The target was a TerB family tellurite resistance protein from Flavobacteriales. Its binding site was mostly helical, with a stretch of hydrophobic side chains bordered by many acidic ones.

Target sequence: MSKSNKTIAGYHILMLLSTIDEDFDSRADNIIREYLSDESPFPLNLDQDLEEIINLESTELEKHFVSKVEDFYDDSTPEEREQFIEVAKKLIRADEDITDCENAFYKILLKTFRAKDQAQA

Starting sequence of the 68-residue minibinder: SKEEFLERIRRALAEIFSSSKDYLHQQRKFLKLYMKVMNSPSISPSLKKEAREVFLEGLRFMVAQANQ

Modelled complex:
């Protein structure tokens, strides 16, 4: 948890989202690079974060993803969450309207944000 | 065969790591290949365990290369 701020959580979320669909490599790279640059003025070393993902058993991956979405939620404002969803949509091309249902991680992202909003209502 | 499969992973990783693209690109392509292998229903659990070891060795190489 000592490294589970909004920016690190966002790295985990976006990296996992990018594993589902084929895309133009430079487009996905640029989107994630811009997110990291915009959210932190200092370079981040994310080697341990990638190692954490690789060391998960396959049955643990969804829980890990939900946990990072919750970490992001708890360290962000509603405006930041709206902006993050736009980043995620660009990454998976959901703005083209066809593929929202096909990316399981994106569906989990939206479901988790909605559940957290309802728990606060 | 098992040995041929693991060697194909090593070759794919070597191609990723020899890329002149930045480190984030290498991390992303590494993770995509990892997920493709680990989510394949045609690969036995035993073979996935061996493949994970190849990926862990690859991760150590990628990190060491970036620190040169």
């Amino acid at each position: 948890m000592s490294k589970s701020n909004k920016t690190i959580a966002g790295y985990h979320i976006l990296m996992l989202l990018s594993t589902i669909d084929e895309d133009f490599d430079s487009r996905a790279d640029n989107i994630i690079r811009e997110y990291l640059s915009d959210e932190s003025p200092f370079p981040l070393n994310l080697d341990q974060d990638l190692e954490e993902i690789i060391n998960l058993e396959s049955t643990e991956l969804e829980k890990h993803f939900v946990s990072k979405v919750e970490d992001f939620y708890d360290d962000s404002t509603p405006e930041e969450r709206e902006q993050f969803i736009e980043v995620a949509k660009k990454l998976i091309r959901a703005d083209e309207d066809i593929t929202d249902c096909e990316n399981a991680f994106y569906k989990i992202l939206l479901k988790t944000f909605r559940a957290k909003d309802q728990a606060q209502a | 065969s098992k040995e041929e499969f693991l060697e194909r992973i090593r070759r794919a990783l070597a191609e990723i790591f020899s890329s002149s693209k930045d480190y984030l690109h290498q991390q992303r392509k590494f993770l995509k290949l990892y997920m493709k292998v680990m989510n394949s229903p045609s690969i036995s659990p035993s073979l996935k365990k061996e493949a994970r070891e190849v990926f862990l060795e690859g991760l150590r190489f990628m990190v060491a290369q970036a620190n040169q």

The binder's second helix lay across the target's Met15, Thr19, Leu50 and Ile54 and reached an acidic cluster formed by Asp23, Asp25 and Asp29. Its third helix ran alongside the target from Asp47 to Glu57. All structures and outcomes described here were computed, so they are plausible predictions that no measurement has checked.

Think of the first mutant, R28W+M35Y, as a predicted downgrade to binding. Both positions were on the binder's second helix. Arg28 had formed salt bridges with the target's acidic cluster, whereas the uncharged Trp28 lay against the target's Tyr11 and Leu36 in a shifted pose. The binder's Met35 had touched target Thr19 and Leu61, and Tyr35 hydrogen-bonded to target His12 and His64. The lost charge pairing may have outweighed the new contacts, but this mutant could not separate the two mutations.

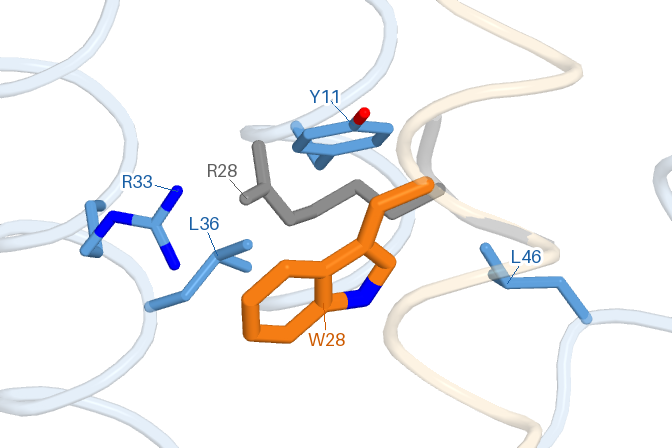
R28W, with the old binder laid onto the new pose, the old side chain in gray, the new one in orange, and target Tyr11, Arg33, Leu36 and Leu46 in blue. Each close-up shows one of several predicted models, with close polar atoms joined by dashes; some don't hold up in repeat predictions, and the text doesn't count them.

Against the target, the L24D form was predicted to perform far worse than the starting design. Leu24, early in the binder's second helix, had rested against the target's Ile32 and Arg33, while aspartate found no lasting partner. The mutation probably did double harm, removing hydrophobic surface and bringing a negative charge toward an already acidic region.

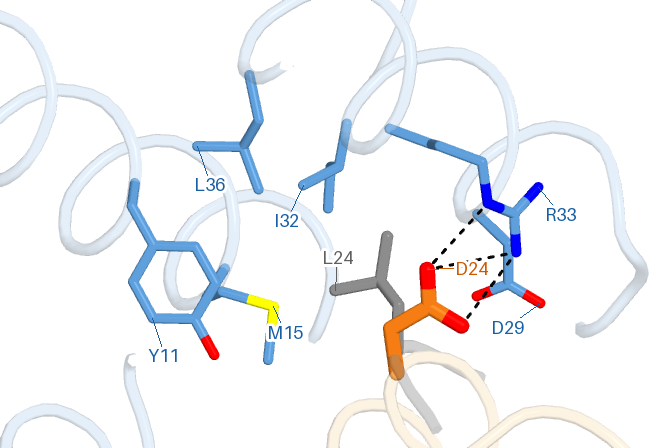
L24D, shown with target Tyr11, Met15, Asp29, Ile32, Arg33 and Leu36.

In this binder, Q27M reduced predicted binding. Methionine preserved the contact that Gln27, on the binder's second helix, had made with target Leu50, but it could not replace the hydrogen bond to target Asp47. Farther away, the binder's Arg52 let go of target Leu56 and Glu57. A polar amide seemed more useful here than a purely hydrophobic side chain.

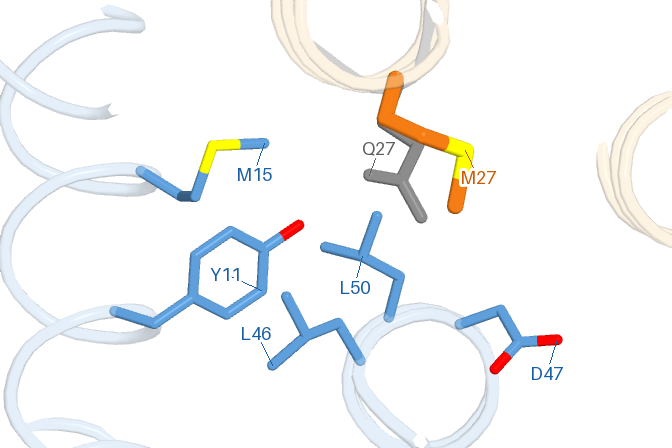
Q27M among the target's Tyr11, Met15, Leu46, Asp47 and Leu50.

For L31Y, the computed effect on binding was strongly unfavorable. Leu31 sat midway along the binder's second helix, nestled against the target's Met15, Thr19 and Leu50. With tyrosine there, the binder could not be placed reliably on the target. That left no new contacts to interpret, though a large ring with a polar tip plausibly did not fit where leucine had.

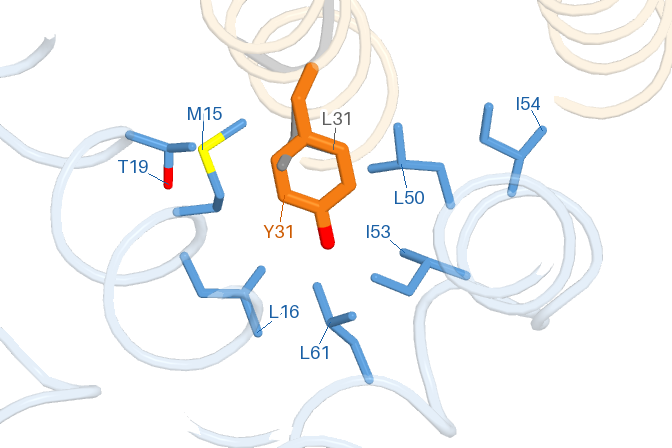
L31Y, with target residues including Met15, Thr19, Leu50 and Ile53.

Think of D22E+F30E as a large downgrade to expected binding. The binder's Asp22, in the loop before the second helix, had formed a salt bridge with target Arg33, and its Phe30, within that helix, had covered target Ile54. This mutant also gave no trustworthy pose. Putting a charge against isoleucine was chemically the harsher change, but neither mutation was tested alone.

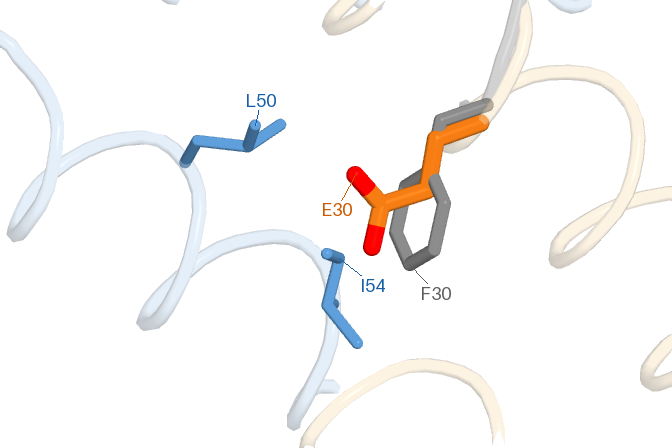
F30E beside the target's Leu50 and Ile54.

The R28N form performed worse against the target in the model than the starting design, which was still the best design so far. The binder's Asn28 touched target Met15 and hydrogen-bonded to target Asp29, but a short, neutral side chain could not reproduce arginine's salt bridges. Together with the tryptophan mutant, this suggested that the acidic cluster favored a long, positively charged partner.

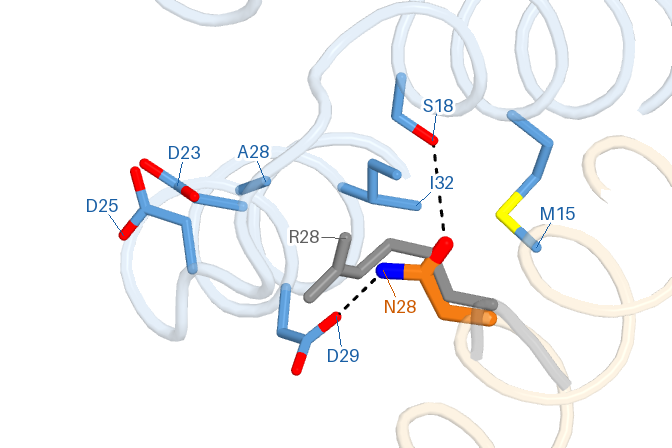
R28N, with target residues including Met15, Asp23, Asp25 and Asp29.

In this binder, L59F greatly boosted predicted binding. Leu59, on the binder's third helix, had touched the target's Leu50 and Glu51. Phenylalanine kept both and extended to target Asp47 and Ile54, spanning successive turns of a helix. The broad ring probably buried more of that surface, enough to outweigh a lost salt bridge between binder Arg52 and target Glu57. The mutation was carried forward.

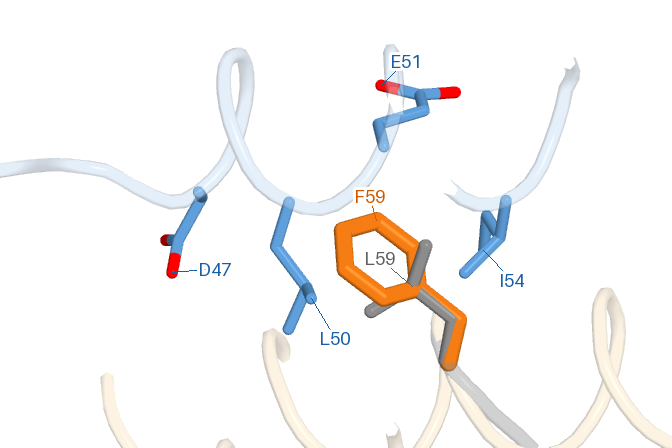
L59F alongside the target's Asp47, Leu50, Glu51 and Ile54.

For R60Y, made on the design carrying L59F, the modelled effect on binding was neutral. Arg60, on the binder's third helix, had no persistent contact with the target, whereas tyrosine leaned on target Glu51 and hydrogen-bonded to it. Such a bond may gain little when water can satisfy the same groups. The mutation was not kept.

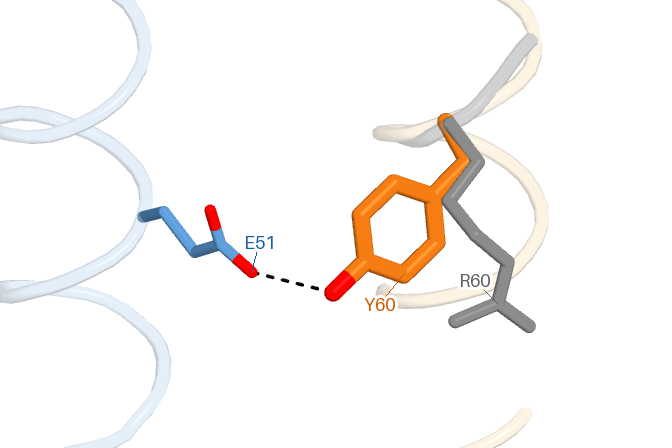
R60Y next to the target's Glu51.

Think of L31Y, now tried in the presence of L59F, as a severe predicted downgrade. This time there was a pose to inspect. The binder's Tyr31 hydrogen-bonded to the backbone of target Leu50 and touched target Ile53 and Ile54, but gave up leucine's contacts with Met15 and Thr19. The bond between binder Gln27 and target Asp47 also disappeared, consistent with an oversized ring disturbing how the helix sat.

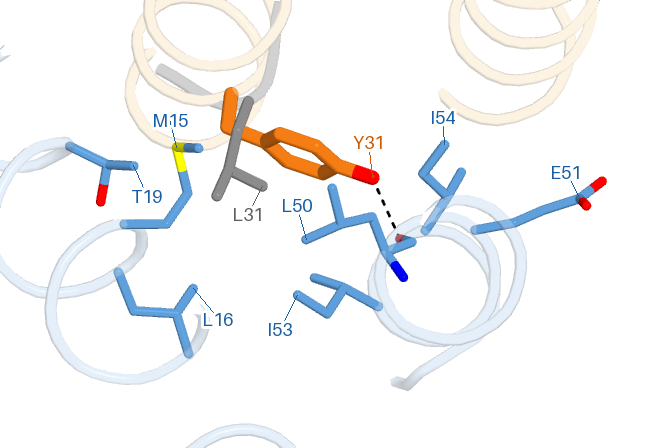
L31Y amid target residues including Met15, Thr19, Leu50, Ile53 and Ile54.

Against the target, the Y23W+F59P form was computed to perform far worse than the best design so far. Tyr23, at the start of the binder's second helix, had hydrogen-bonded to target Asp47, while tryptophan lay against target Leu46 instead. The binder's Pro59 held none of phenylalanine's contacts. Proline also tends to disrupt helices, which made it a likely contributor, although the share of each mutation remained unknown.

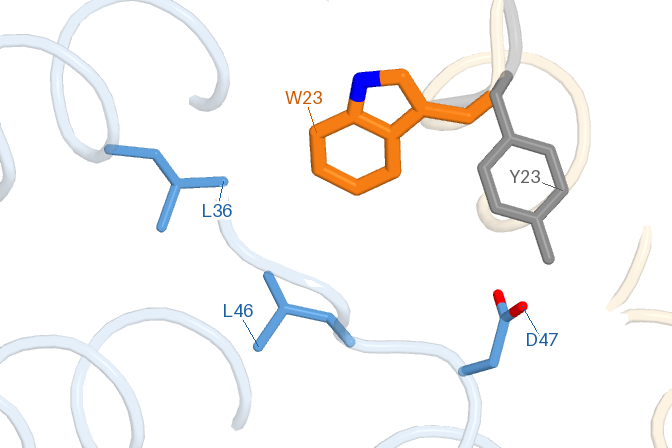
Y23W near the target's Leu36, Leu46 and Asp47.

In this binder, Y34V improved modelled binding. Tyr34, on the binder's second helix, had pressed against target Ile54 and hydrogen-bonded to its backbone, and valine kept only the hydrophobic contact. Elsewhere, binder Arg52 regained its salt bridge with target Glu57, while binder Gln27 lost its bond to target Asp47. The smaller side chain may have let its neighbors settle better, but the contacts did not clearly explain the gain. Y34V joined L59F in the best design so far.

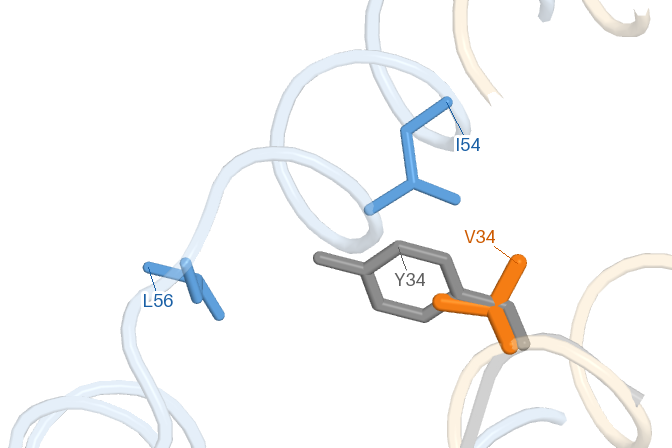
Y34V with the target's Ile54 and Leu56.

The predicted effect of F30Y+L31I was highly unfavorable for binding. Locally little changed: the binder's Tyr30 still met target Ile54, and its Ile31 met target Met15, Thr19, Leu50 and Ile53, as leucine had. However, the binder's Tyr23, Met35 and Leu56 lost packing against target Asp47, Thr19 and Ile54, respectively. Either the added hydroxyl or isoleucine's different branching may have spoiled the fit, since touching the same residues does not ensure matching their shape.

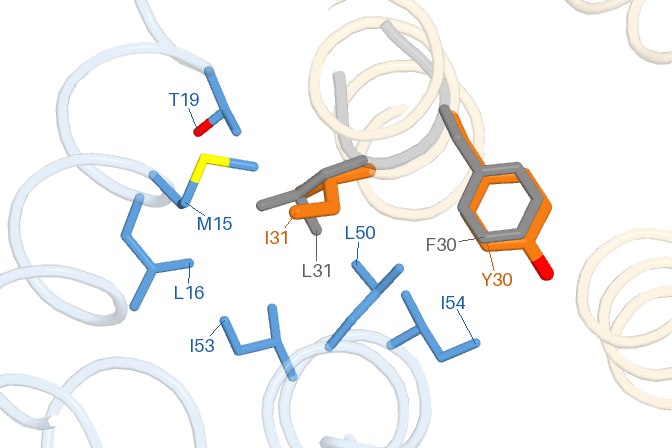
F30Y+L31I facing target Met15, Leu16, Thr19, Leu50, Ile53 and Ile54.

Think of R60Y, retried with Y34V in place, as a neutral mutation for predicted binding. The binder's Tyr60 again packed against target Glu51 and hydrogen-bonded to it, where arginine had held no stable contact. The extra interaction apparently added little in this background too, and the best design so far was unchanged.

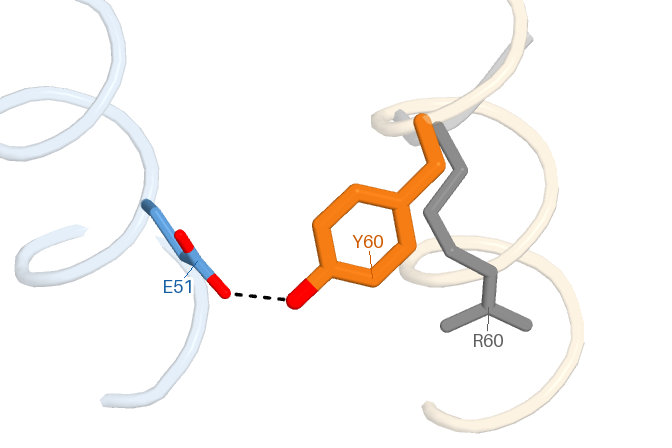
R60Y and the target's Glu51 in close-up.

Against the target, the F30L+R60Y form was predicted to perform better than the best design so far. The binder's Leu30 took over phenylalanine's contact with target Ile54, and its Tyr60 engaged target Glu51 as before. Binder Gln27 gained a hydrogen bond to target Tyr11, and binder Arg28 and Leu56 gained packing against target Asp25 and Asn55, respectively. Because R60Y alone had been neutral, the smaller leucine was the likelier cause, perhaps by letting the helices seat more closely. Both mutations were carried forward.

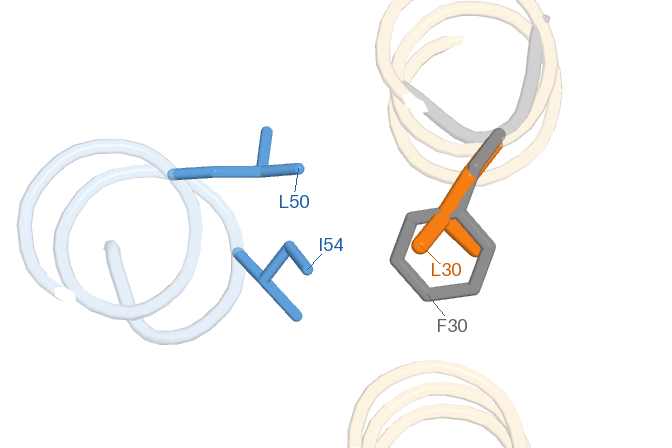
F30L next to target Leu50 and Ile54.

In this binder, D22P left expected binding essentially unaltered. Proline in the binder's loop only grazed target Arg33, with which aspartate had formed a salt bridge, and the bond from binder Gln27 to target Tyr11 was lost. The salt bridge may have been worth little, or a stiffer loop may have compensated. Aspartate was retained.

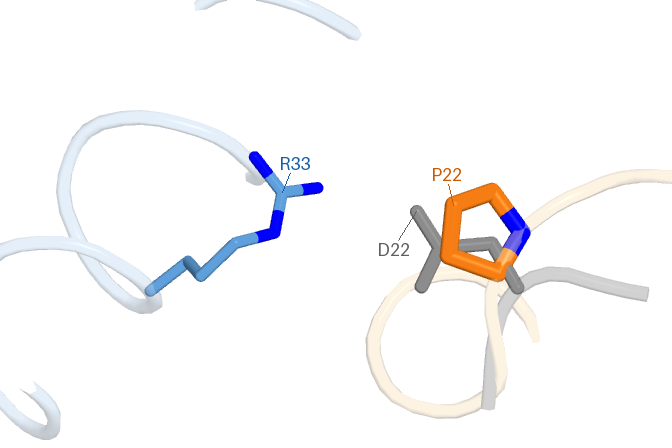
D22P beside the target's Arg33.

For the reversion Y60R, the computed effect on binding was neutral. Restoring arginine to the binder's third helix removed both the packing and the hydrogen bond with target Glu51 at no clear cost. This supported the view that F30L had supplied most of the gain when the two were paired. Tyrosine stayed in the best design so far.

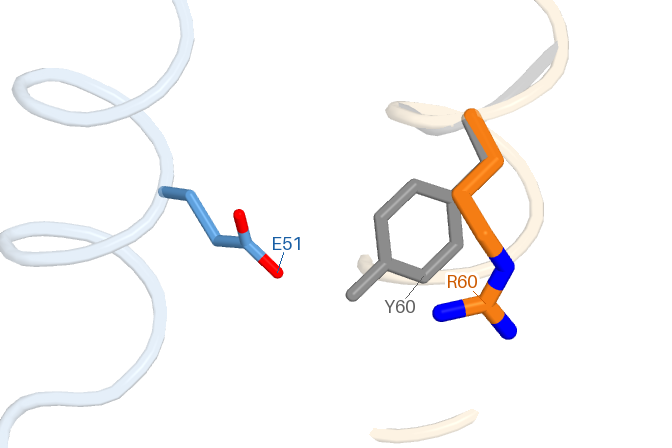
Y60R shown with target Glu51.

Think of F59D as a downgrade to modelled binding. Of the target residues that the binder's Phe59 had covered, aspartate packed only against Ile54, and its negative charge sat close to that of target Glu51. The neighboring binder Tyr60 also stopped packing against that glutamate. Lost surface and charge repulsion probably both contributed.

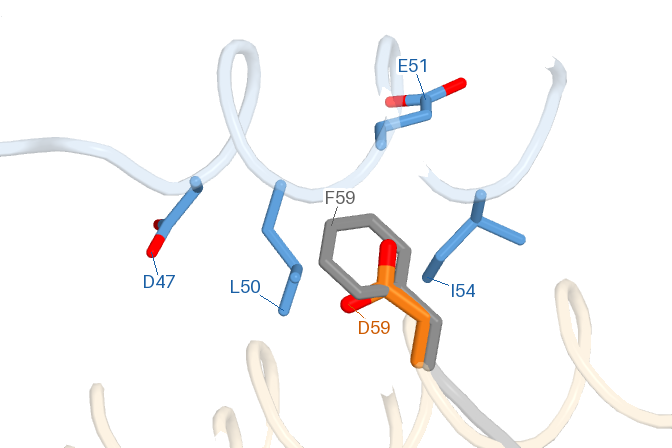
F59D opposite target Asp47, Leu50, Glu51 and Ile54.

The L30R+L31A form was predicted to perform far worse against the target than the best design so far. The two binder leucines had together covered the target's Met15, Thr19, Leu50, Ile53 and Ile54, and without them no dependable pose emerged. Alanine would be expected to leave a cavity and arginine to bring charge onto a hydrophobic surface, but their effects could not be told apart.

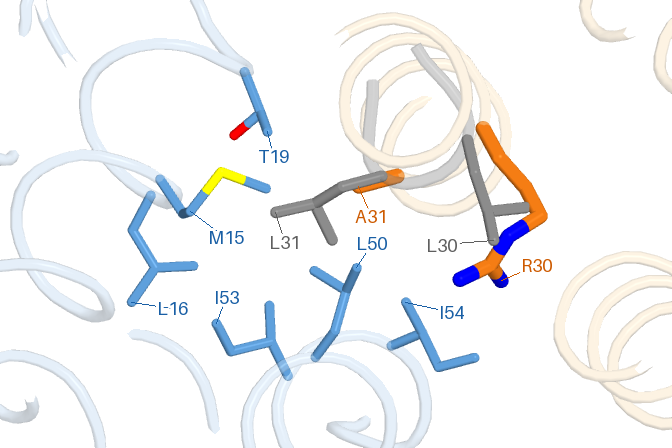
L30R+L31A, shown with target Met15, Leu16, Thr19, Leu50, Ile53 and Ile54.

The best design overall carried F30L+Y34V+L59F+R60Y. It was predicted to bind far better than the starting design, and its interface was modelled with confidence.

Final sequence: SKEEFLERIRRALAEIFSSSKDYLHQQRKLLKLVMKVMNSPSISPSLKKEAREVFLEGFYFMVAQANQ

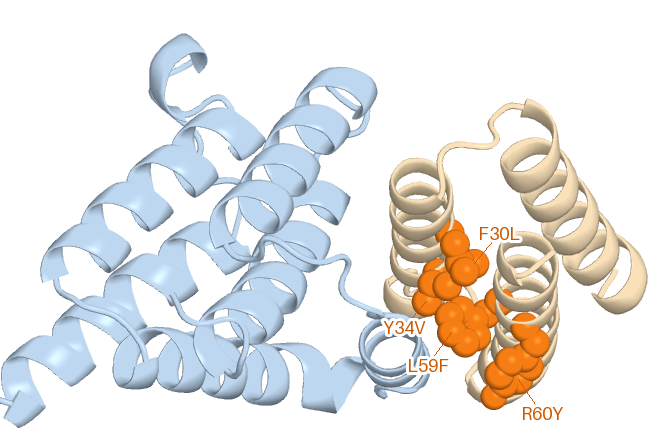
The whole final complex, with the target in pale blue, the binder in pale orange and the side chains that differ from the start as orange spheres.

Taken together, the predictions favored a binder that covered the target's hydrophobic stretch with closely fitting side chains. On the binder, that meant leucine at position 31, facing target Met15, Thr19, Leu50 and Ile53, and phenylalanine at position 59, lying along the target from Asp47 to Ile54. Beside target Ile54, modest aliphatic residues at binder positions 30 and 34 were preferred to the original aromatic ones. Around this core, the predictions favored the binder's hydrophobic Leu24 against target Ile32, its hydrogen-bonding Gln27, and its long, positive Arg28 reaching target Asp25 and Asp29. Binder position 22 tolerated proline, and position 60 accepted either arginine or tyrosine.

The predictions argued against tyrosine at binder position 31, acidic residues at 24 or 59, and the loss of the amide at 27 or the charge at 28. Charged residues or tyrosine at 30, isoleucine or alanine at 31 and proline at 59 also looked risky, although each was seen only alongside another mutation.